# Side-chain changes in a minibinder against acyl-CoA thioesterase

The target was an acyl-CoA thioesterase from Deinococci.

Target sequence: MTNGTARESQWVVSVQTAFPNMANPLGTLFGGHVMQLMDVGASIAAQRFCRQAVVTASTEPIDFRNPIHVGEIIELKCRVAWTGRTSMIVRCEVHGENPLTGERRLCTIGHLNFVAIGPDGRPTPVPALSVSTEMERHHWETGARVREDSERRRDRKVDEPTSGS

Starting binder sequence: DDYGDFSPEAYRAVRKAMKYQKENGLENAQLMSVIPVREIPDRYRVSLLVPFGPYDARWVVFYVDL

Backbone model:
């Protein structure tokens, strides 16, 4: 049951050049810098979707498939993929592009968990997400799995037995 | 419950971060993130966006322990 009018989540897109100060001595971007880009872009997507303050509550495991090299174009695309009652899973896709040849490749897909909050820091409900296209359905299903796996991982840590030695 | 889709631990960290804001005159700061610190149980990294006058704002990072 949706609470109010379902909304679409627009892609938030940003591009920038990979500069040397973002990279190790071998010329590949630090994974931490890529994480920072995703967190900032994802927070914008979440805020635009719910029009409320949001807090990053966790980052899910991220698949760093290909490095990004100095001099490449970094393209970051983020959208809200799945919604709970007060939370949102934001999908982020990072591509690297050679500006001289136009060769483009997927480097990273990540998912970040945000909770919407009011002025007193209490969680507040978010709008329902409109899921109508095959892409949106796929993103929803992936986001739901990411959320479920995150909860399962958290519960396993608490219940994990310790060995006697 | 009161913590919505936060874990109970994350929500406790949110409440501690807001208490820190109140105790330090930072009520106008915006709470941006509350993320668990890997390998340190019950420690959370908190980030705020703090206004400093009409033309400036700063990121402030601190830690809370549960």
């Amino acid at each position: 049951m949706t609470n109010g009018t379902a909304r679409e989540s627009q892609w938030v897109v940003s591009v920038q050049t990979a500069f040397p100060n973002m990279a190790n001595p071998l010329g590949t971007l630090f994974g931490g810098h890529v994480m920072q880009l995703m967190d900032v872009g994802a927070s914008i997507a979440a805020q635009r979707f719910c029009r409320q303050a949001v807090v990053t509550a966790s980052t899910e495991p991220i698949d760093f498939r290909n490095p990004i090299h100095v001099g490449e174009i970094i393209e970051l695309k983020c959208r809200v993929a799945w919604t709970g009652r007060t939370s949102m899973i934001v999908r982020c896709e990072v591509h690297g592009e050679n500006p001289l040849t136009g060769e483009r490749r997927l480097c990273t897909i990540g998912h970040l968990n945000f909770v919407a909050i009011g002025p007193d820091g209490r969680p507040t409900p978010v709008p329902a997400l409109s899921v109508s296209t095959e892409m949106e359905r796929h993103h929803w299903e992936t986001g739901a799995r990411v959320r479920e796996d995150s909860e399962r991982r958290r519960d396993r840590k608490v219940d994990e037995p310790t060995s006697g030695s | 419950d009161d913590y919505g889709d936060f874990s109970p631990e994350a929500y406790r960290a949110v409440r501690k971060a807001m208490k820190y804001q109140k105790e330090n005159g930072l009520e106008n700061a915006q709470l941006m993130s509350v993320i668990p610190v890997r390998e340190i149980p019950d420690r959370y990294r908190v980030s705020l966006l703090v206004p400093f006058g009409p033309y400036d704002a700063r990121w402030v990072v601190f830690y809370v322990d549960l």

All structures and outcomes described here were predicted computationally, and none was tested by experiment.

## The first strand and the N-terminal loop

The first mutant combined D1E and I35V, and was predicted to bind far worse than the starting design, which remained the running best. Binder Asp1 had only grazed target Arg85, while binder Ile35 had rested against target Thr56. The mutant could not be placed reliably on the target, so no new contacts explained why two conservative changes cost so much.

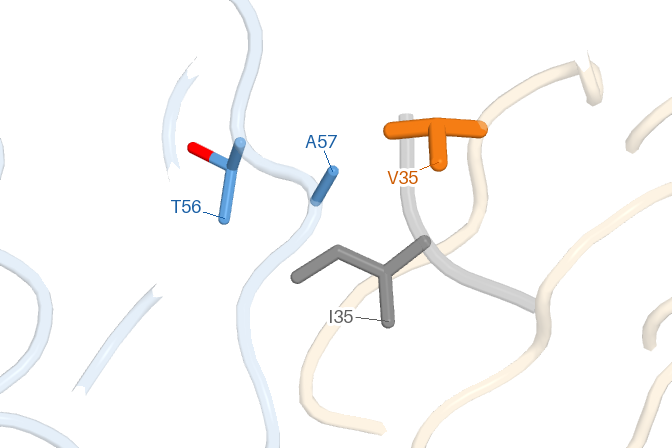
I35V beside target Thr56 and Ala57, with the old side chain in gray, the new one in orange and target residues in blue. In every panel, a dashed line is a polar contact in that particular model; the discussion ignores those that don't recur across predictions.

With Y3N and L31K, the modelled interface improved, and this mutant became the running best. Binder Leu31 had lain against target Val55, whereas lysine reached target Ser43, formed a salt bridge with Asp39 and hydrogen-bonded to Thr56. Binder position 3 traded a faint contact with target Pro123 for one with Arg85. The binder also shifted, bringing its Met32 against target Val55 and its Ile35 against target Ser58. The new charge pair was a plausible cause, although neither change was tested alone.

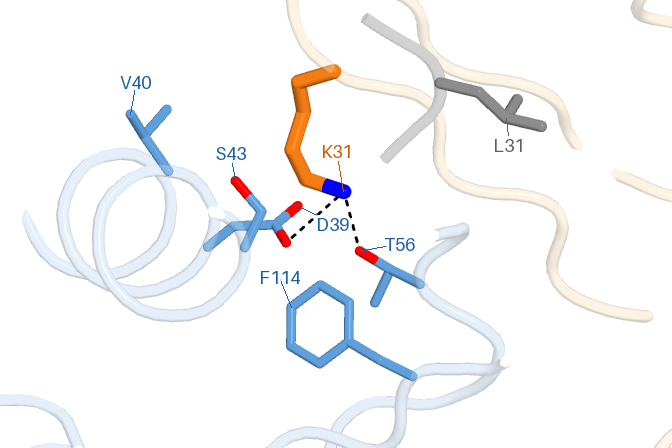
L31K near target Asp39, Ser43 and Thr56, with the old binder superimposed on the new pose.

G4Q was predicted to be harmless but brought no gain, and was not kept. Binder Gly4 had lightly touched target Arg85 and Thr86. Glutamine hydrogen-bonded to target Arg147 through its backbone rather than its added side chain, and binder Arg38 gained contact with target Lys157.

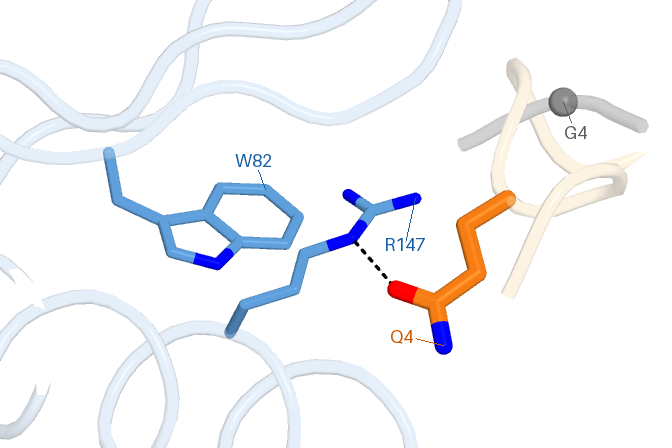
G4Q near target Trp82 and Arg147, with the old binder superimposed on the new pose.

## The helix and the interface margins

The predicted effect of V14E was strongly negative, and the change was discarded. Binder Val14 had sat loosely beside target Val55, Ile117 and Gly121, and the mutant had no dependable binding position. These largely nonpolar surroundings probably could not repay the cost of stripping water from a carboxylate.

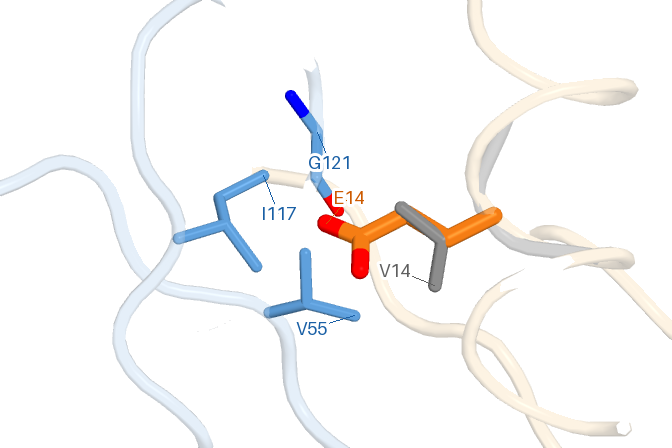
V14E near target Val55, Ile117 and Gly121, with the mutant overlaid on the earlier pose.

P36K made the modelled interface deteriorate sharply and was dropped. Binder Pro36, in the first strand, had only brushed target Ala57, and with lysine the binder's placement became uncertain. Repulsion from nearby target Arg154 was one possible reason.

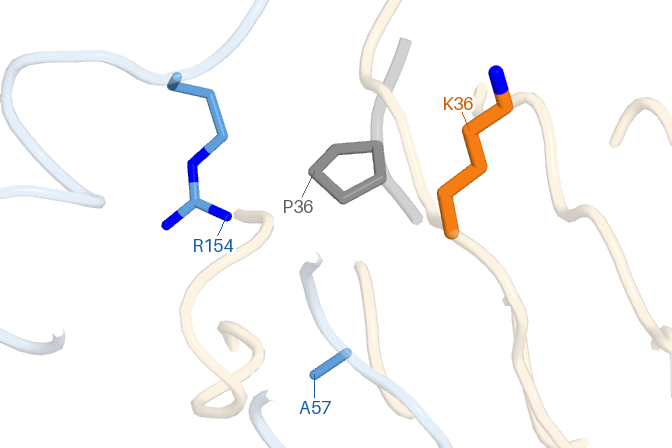
P36K near target Ala57 and Arg154, with the mutant overlaid on the earlier pose.

D2W left predicted binding about the same and was not adopted. Binder Asp2 had made a marginal contact with target Arg85, whereas tryptophan lay against target Pro123. Binder Asp5 also gained contacts with target Arg85 and Arg147, but these additions brought no net benefit.

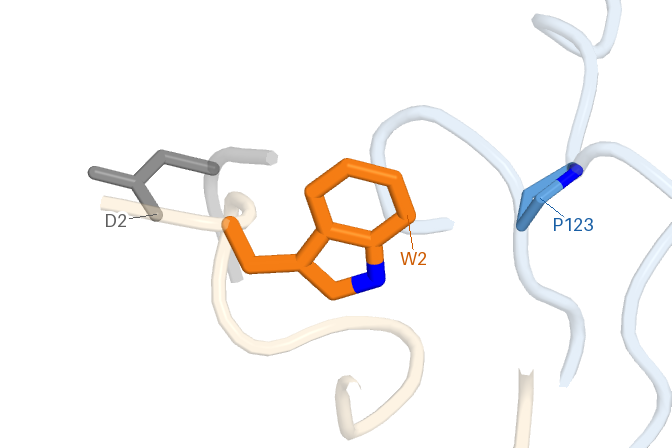
D2W beside target Pro123, with the old binder superimposed on the new pose.

V37D was predicted to be helpful and entered the running best. Binder Val37, just beyond the first strand, had made no consistent target contact, and aspartate only skimmed target Lys157. Attraction between opposite charges may have contributed, though so slight a contact did not fully explain the gain.

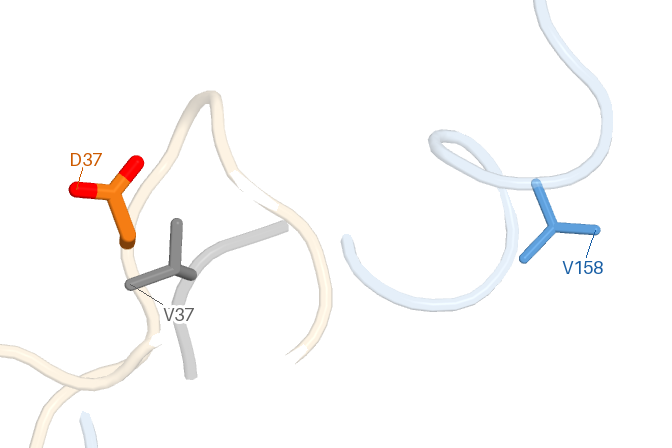
V37D shown with target Val158.

Together, P41K and L49F had a neutral predicted effect and were set aside. Binder loop position 41 made no lasting target contact with either side chain. In the binder's second strand, phenylalanine gave up only the slight contact between Leu49 and target Val40.

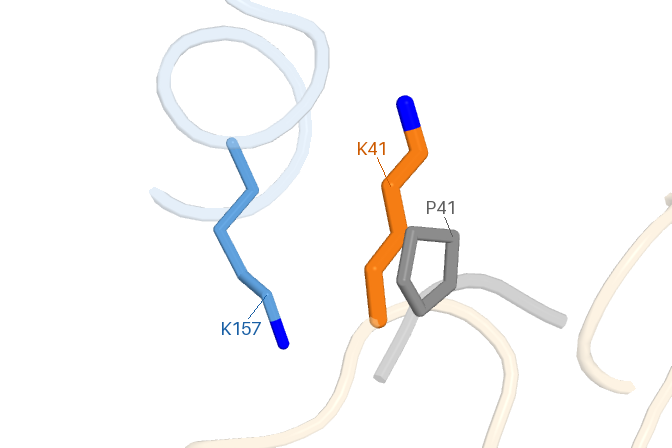
P41K shown with target Lys157.

## The central loop and strand contacts

The mutant carrying D5W, F6Y and V34T was predicted to bind much worse and was rejected. Binder Asp5 had hydrogen-bonded to the backbone of target Arg85, Thr86 and Ser87 and formed a salt bridge with Arg147. In a shifted pose, tryptophan instead lay on target Ala57 and Val115, part of the patch formerly covered by binder Phe6, while Tyr6 scarcely reached it. Binder Thr34 kept the backbone hydrogen bond to target Thr56 but lost valine's contact with Val55. Any of these losses could have mattered.

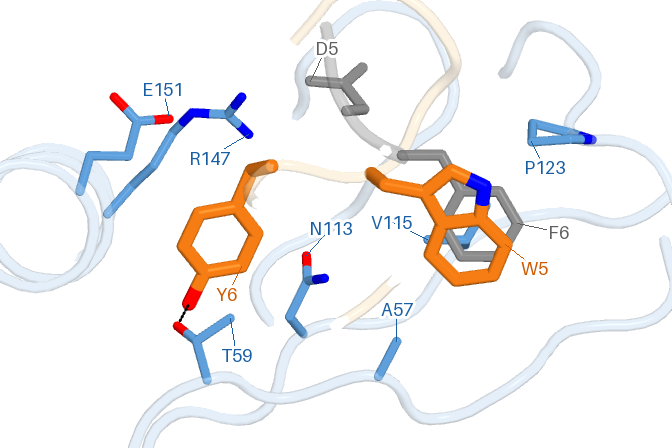
D5W and F6Y near target Ala57, Val115, Pro123 and Arg147.

With F6L, K31R and P36L, the modelled interface improved greatly, and all three changes joined the running best. Binder Leu6 stayed on target Ala57 and Val115 but gave up Ile117 and Pro123. Binder Arg31 kept lysine's bonds to target Asp39 and Thr56, and added contact with Val40 and hydrogen bonds to Ser43 and the Val54 backbone. Binder Leu36 settled against target Arg154. Arginine's guanidinium group can donate hydrogen bonds in several directions, which probably suited its site, but this mutant did not separate the three contributions.

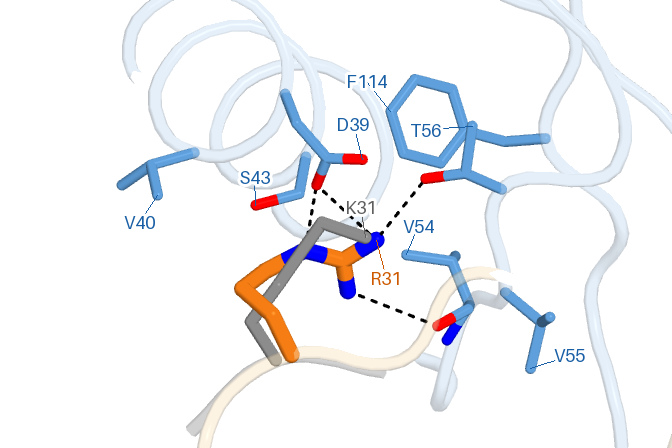
K31R among target Asp39, Val40, Ser43, Val54 and Thr56.

R31L with D42G was predicted to be very harmful and was discarded. The binder moved, and its Leu31 merely grazed target Ala53 and Ile117, with none of arginine's polar bonds. Binder position 42 had no stable target contact before or after, so losing arginine was the likelier cause, although glycine might also have loosened its loop.

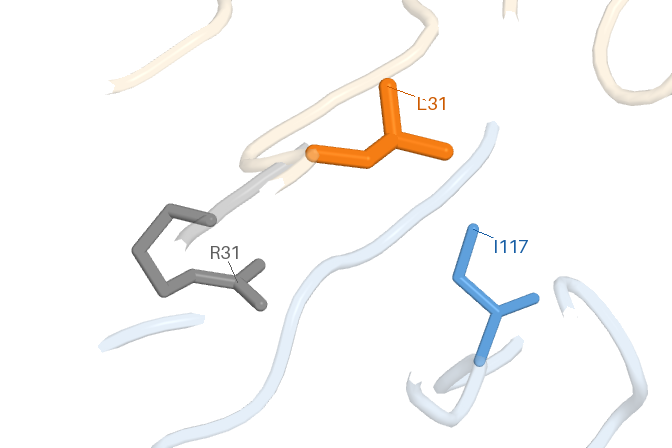
R31L near target Ile117, with the old binder superimposed on the new pose.

The reversion L36P left the modelled interface about as good as before, and the running best kept leucine. Proline exchanged the contact with target Arg154 for light touches on Ala57 and Lys157. This implied that the earlier large gain had come mainly from F6L, K31R or both.

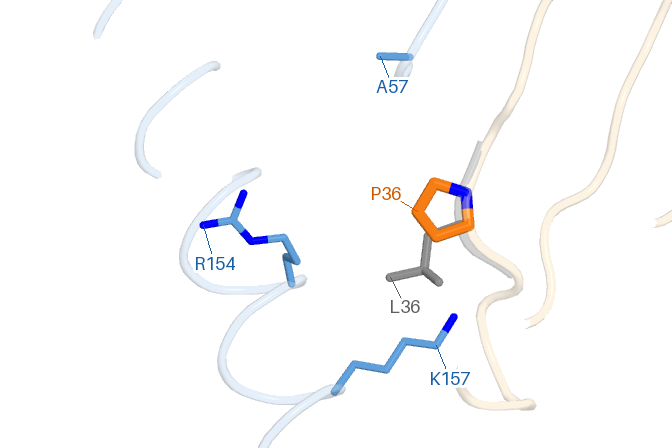
L36P near target Ala57, Arg154 and Lys157.

For L6I, L36Y and I40M, the combined predicted effect was negative, and none was retained. Binder Ile6 contacted target Val115 and Pro123 but no longer Ala57. Binder Tyr36 still met target Arg154, while Met40 lost a faint contact with target Lys157. The binder's N-terminal loop gained backbone pairing with the target, but its Asp5 lost the bond to the target Arg85 backbone. Isoleucine's branching close to the main chain may have disturbed this loop.

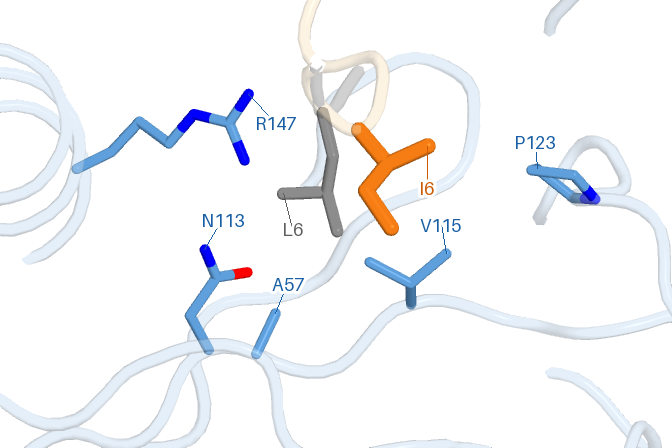
L6I near target Ala57, Val115 and Pro123.

After R31Y and E39Q, the modelled interface deteriorated severely, and the running best stood. In an altered pose, binder Tyr31 lay against target Gln47 instead of pairing with Asp39, and binder position 39 drifted from the edge of target Lys157 to Gly32. This again suggested a need for positive charge at binder position 31, although E39Q could have contributed.

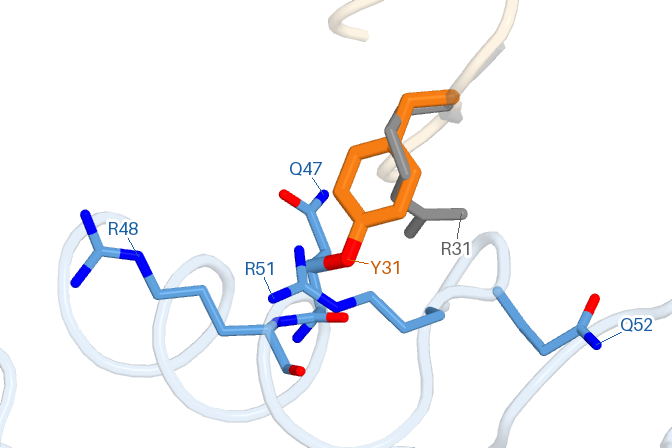
R31Y near target Gln47, Arg48, Arg51 and Gln52, with the old binder superimposed on the new pose.

## The helix, neighbouring strands and N-terminal loop

Y11W and W59L together were predicted to be highly harmful and were not kept. In the binder's helix, Tyr11 had hydrogen-bonded to target Thr86 and rested on Pro123, while binder Trp59, in the third strand, had contacted target Gln36. No reliable complex emerged for the mutant. Loss of the tyrosine hydroxyl, crowding by tryptophan and reduced bulk at position 59 were all possible causes.

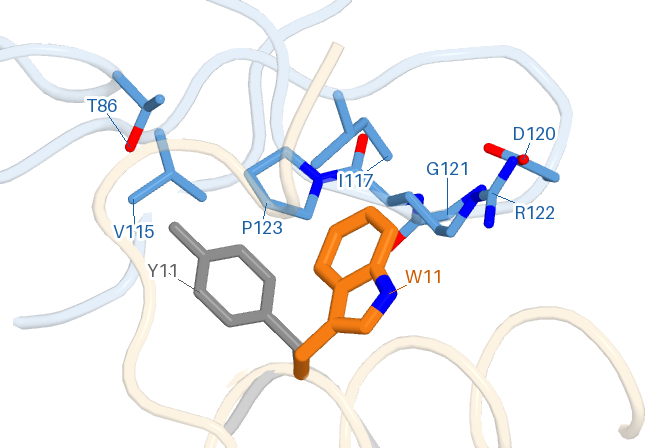
Y11W near target Thr86 and Pro123, with the mutant overlaid on the earlier pose.

The mutant with D5E, L36F and L49M was predicted to bind far worse and was dropped. Binder Glu5 formed a salt bridge with target Arg85 but lost aspartate's hydrogen bonds to Arg85, Thr86, Ser87 and Arg147. Binder Phe36 hardly reached target Arg154, binder Met49 moved against target Val40, and binder Leu6 left target Ala57. Glutamate's extra methylene probably carried the carboxylate out of its niche, though the other changes may have shared the blame.

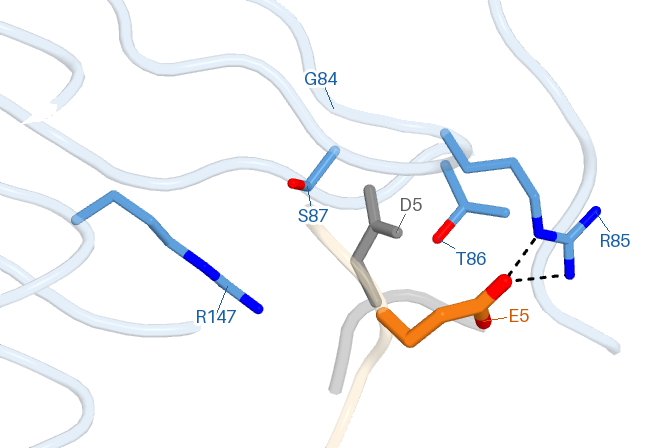
D5E near target Gly84, Arg85, Thr86, Ser87 and Arg147.

## The interface as a whole

The best design carried Y3N, F6L, L31R, P36L and V37D. Its interface was modelled with confidence, and it was predicted to bind far better than the starting design.

Final binder sequence: DDNGDLSPEAYRAVRKAMKYQKENGLENAQRMSVILDREIPDRYRVSLLVPFGPYDARWVVFYVDL

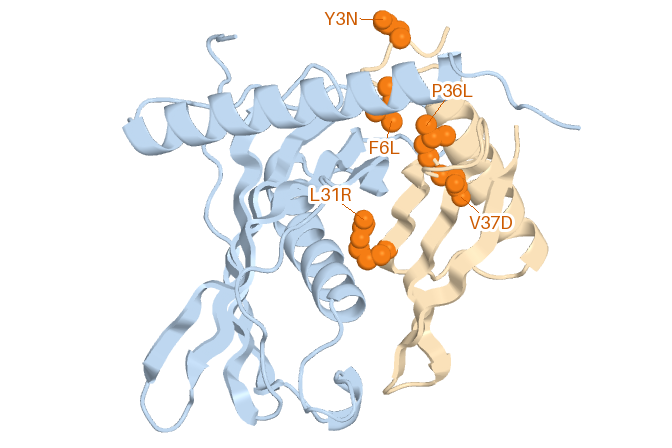
The final complex, with the target in pale blue, the binder in pale orange and side chains that differ from the start as orange spheres.

The predictions favored a binder strand whose Met32 and Val34 paired with the backbone of target Thr56 and covered Val55, supported by two polar anchors. One was a long, positive side chain at binder position 31, arginine in the best design, facing target Asp39. The other was a short carboxylate at position 5, bonded to the target backbone from Arg85 to Ser87. The favored design also placed Leu6 on target Ala57 and Val115 and retained its own Tyr11 and Trp59. These preferences were inferred from contacts and combined changes, whereas the benefit of binder Asp37, near target Lys157, was predicted in isolation.

The changes tried at binder positions 2, 4 and 41 made little difference, and position 36 accepted leucine or proline. The predictions disfavored glutamate at position 14 and lysine at position 36, as well as every combination that replaced Asp5 or removed the positive charge from position 31. Even the conservative pair D1E and I35V was predicted to be very harmful, so chemical similarity alone did not make a change safe.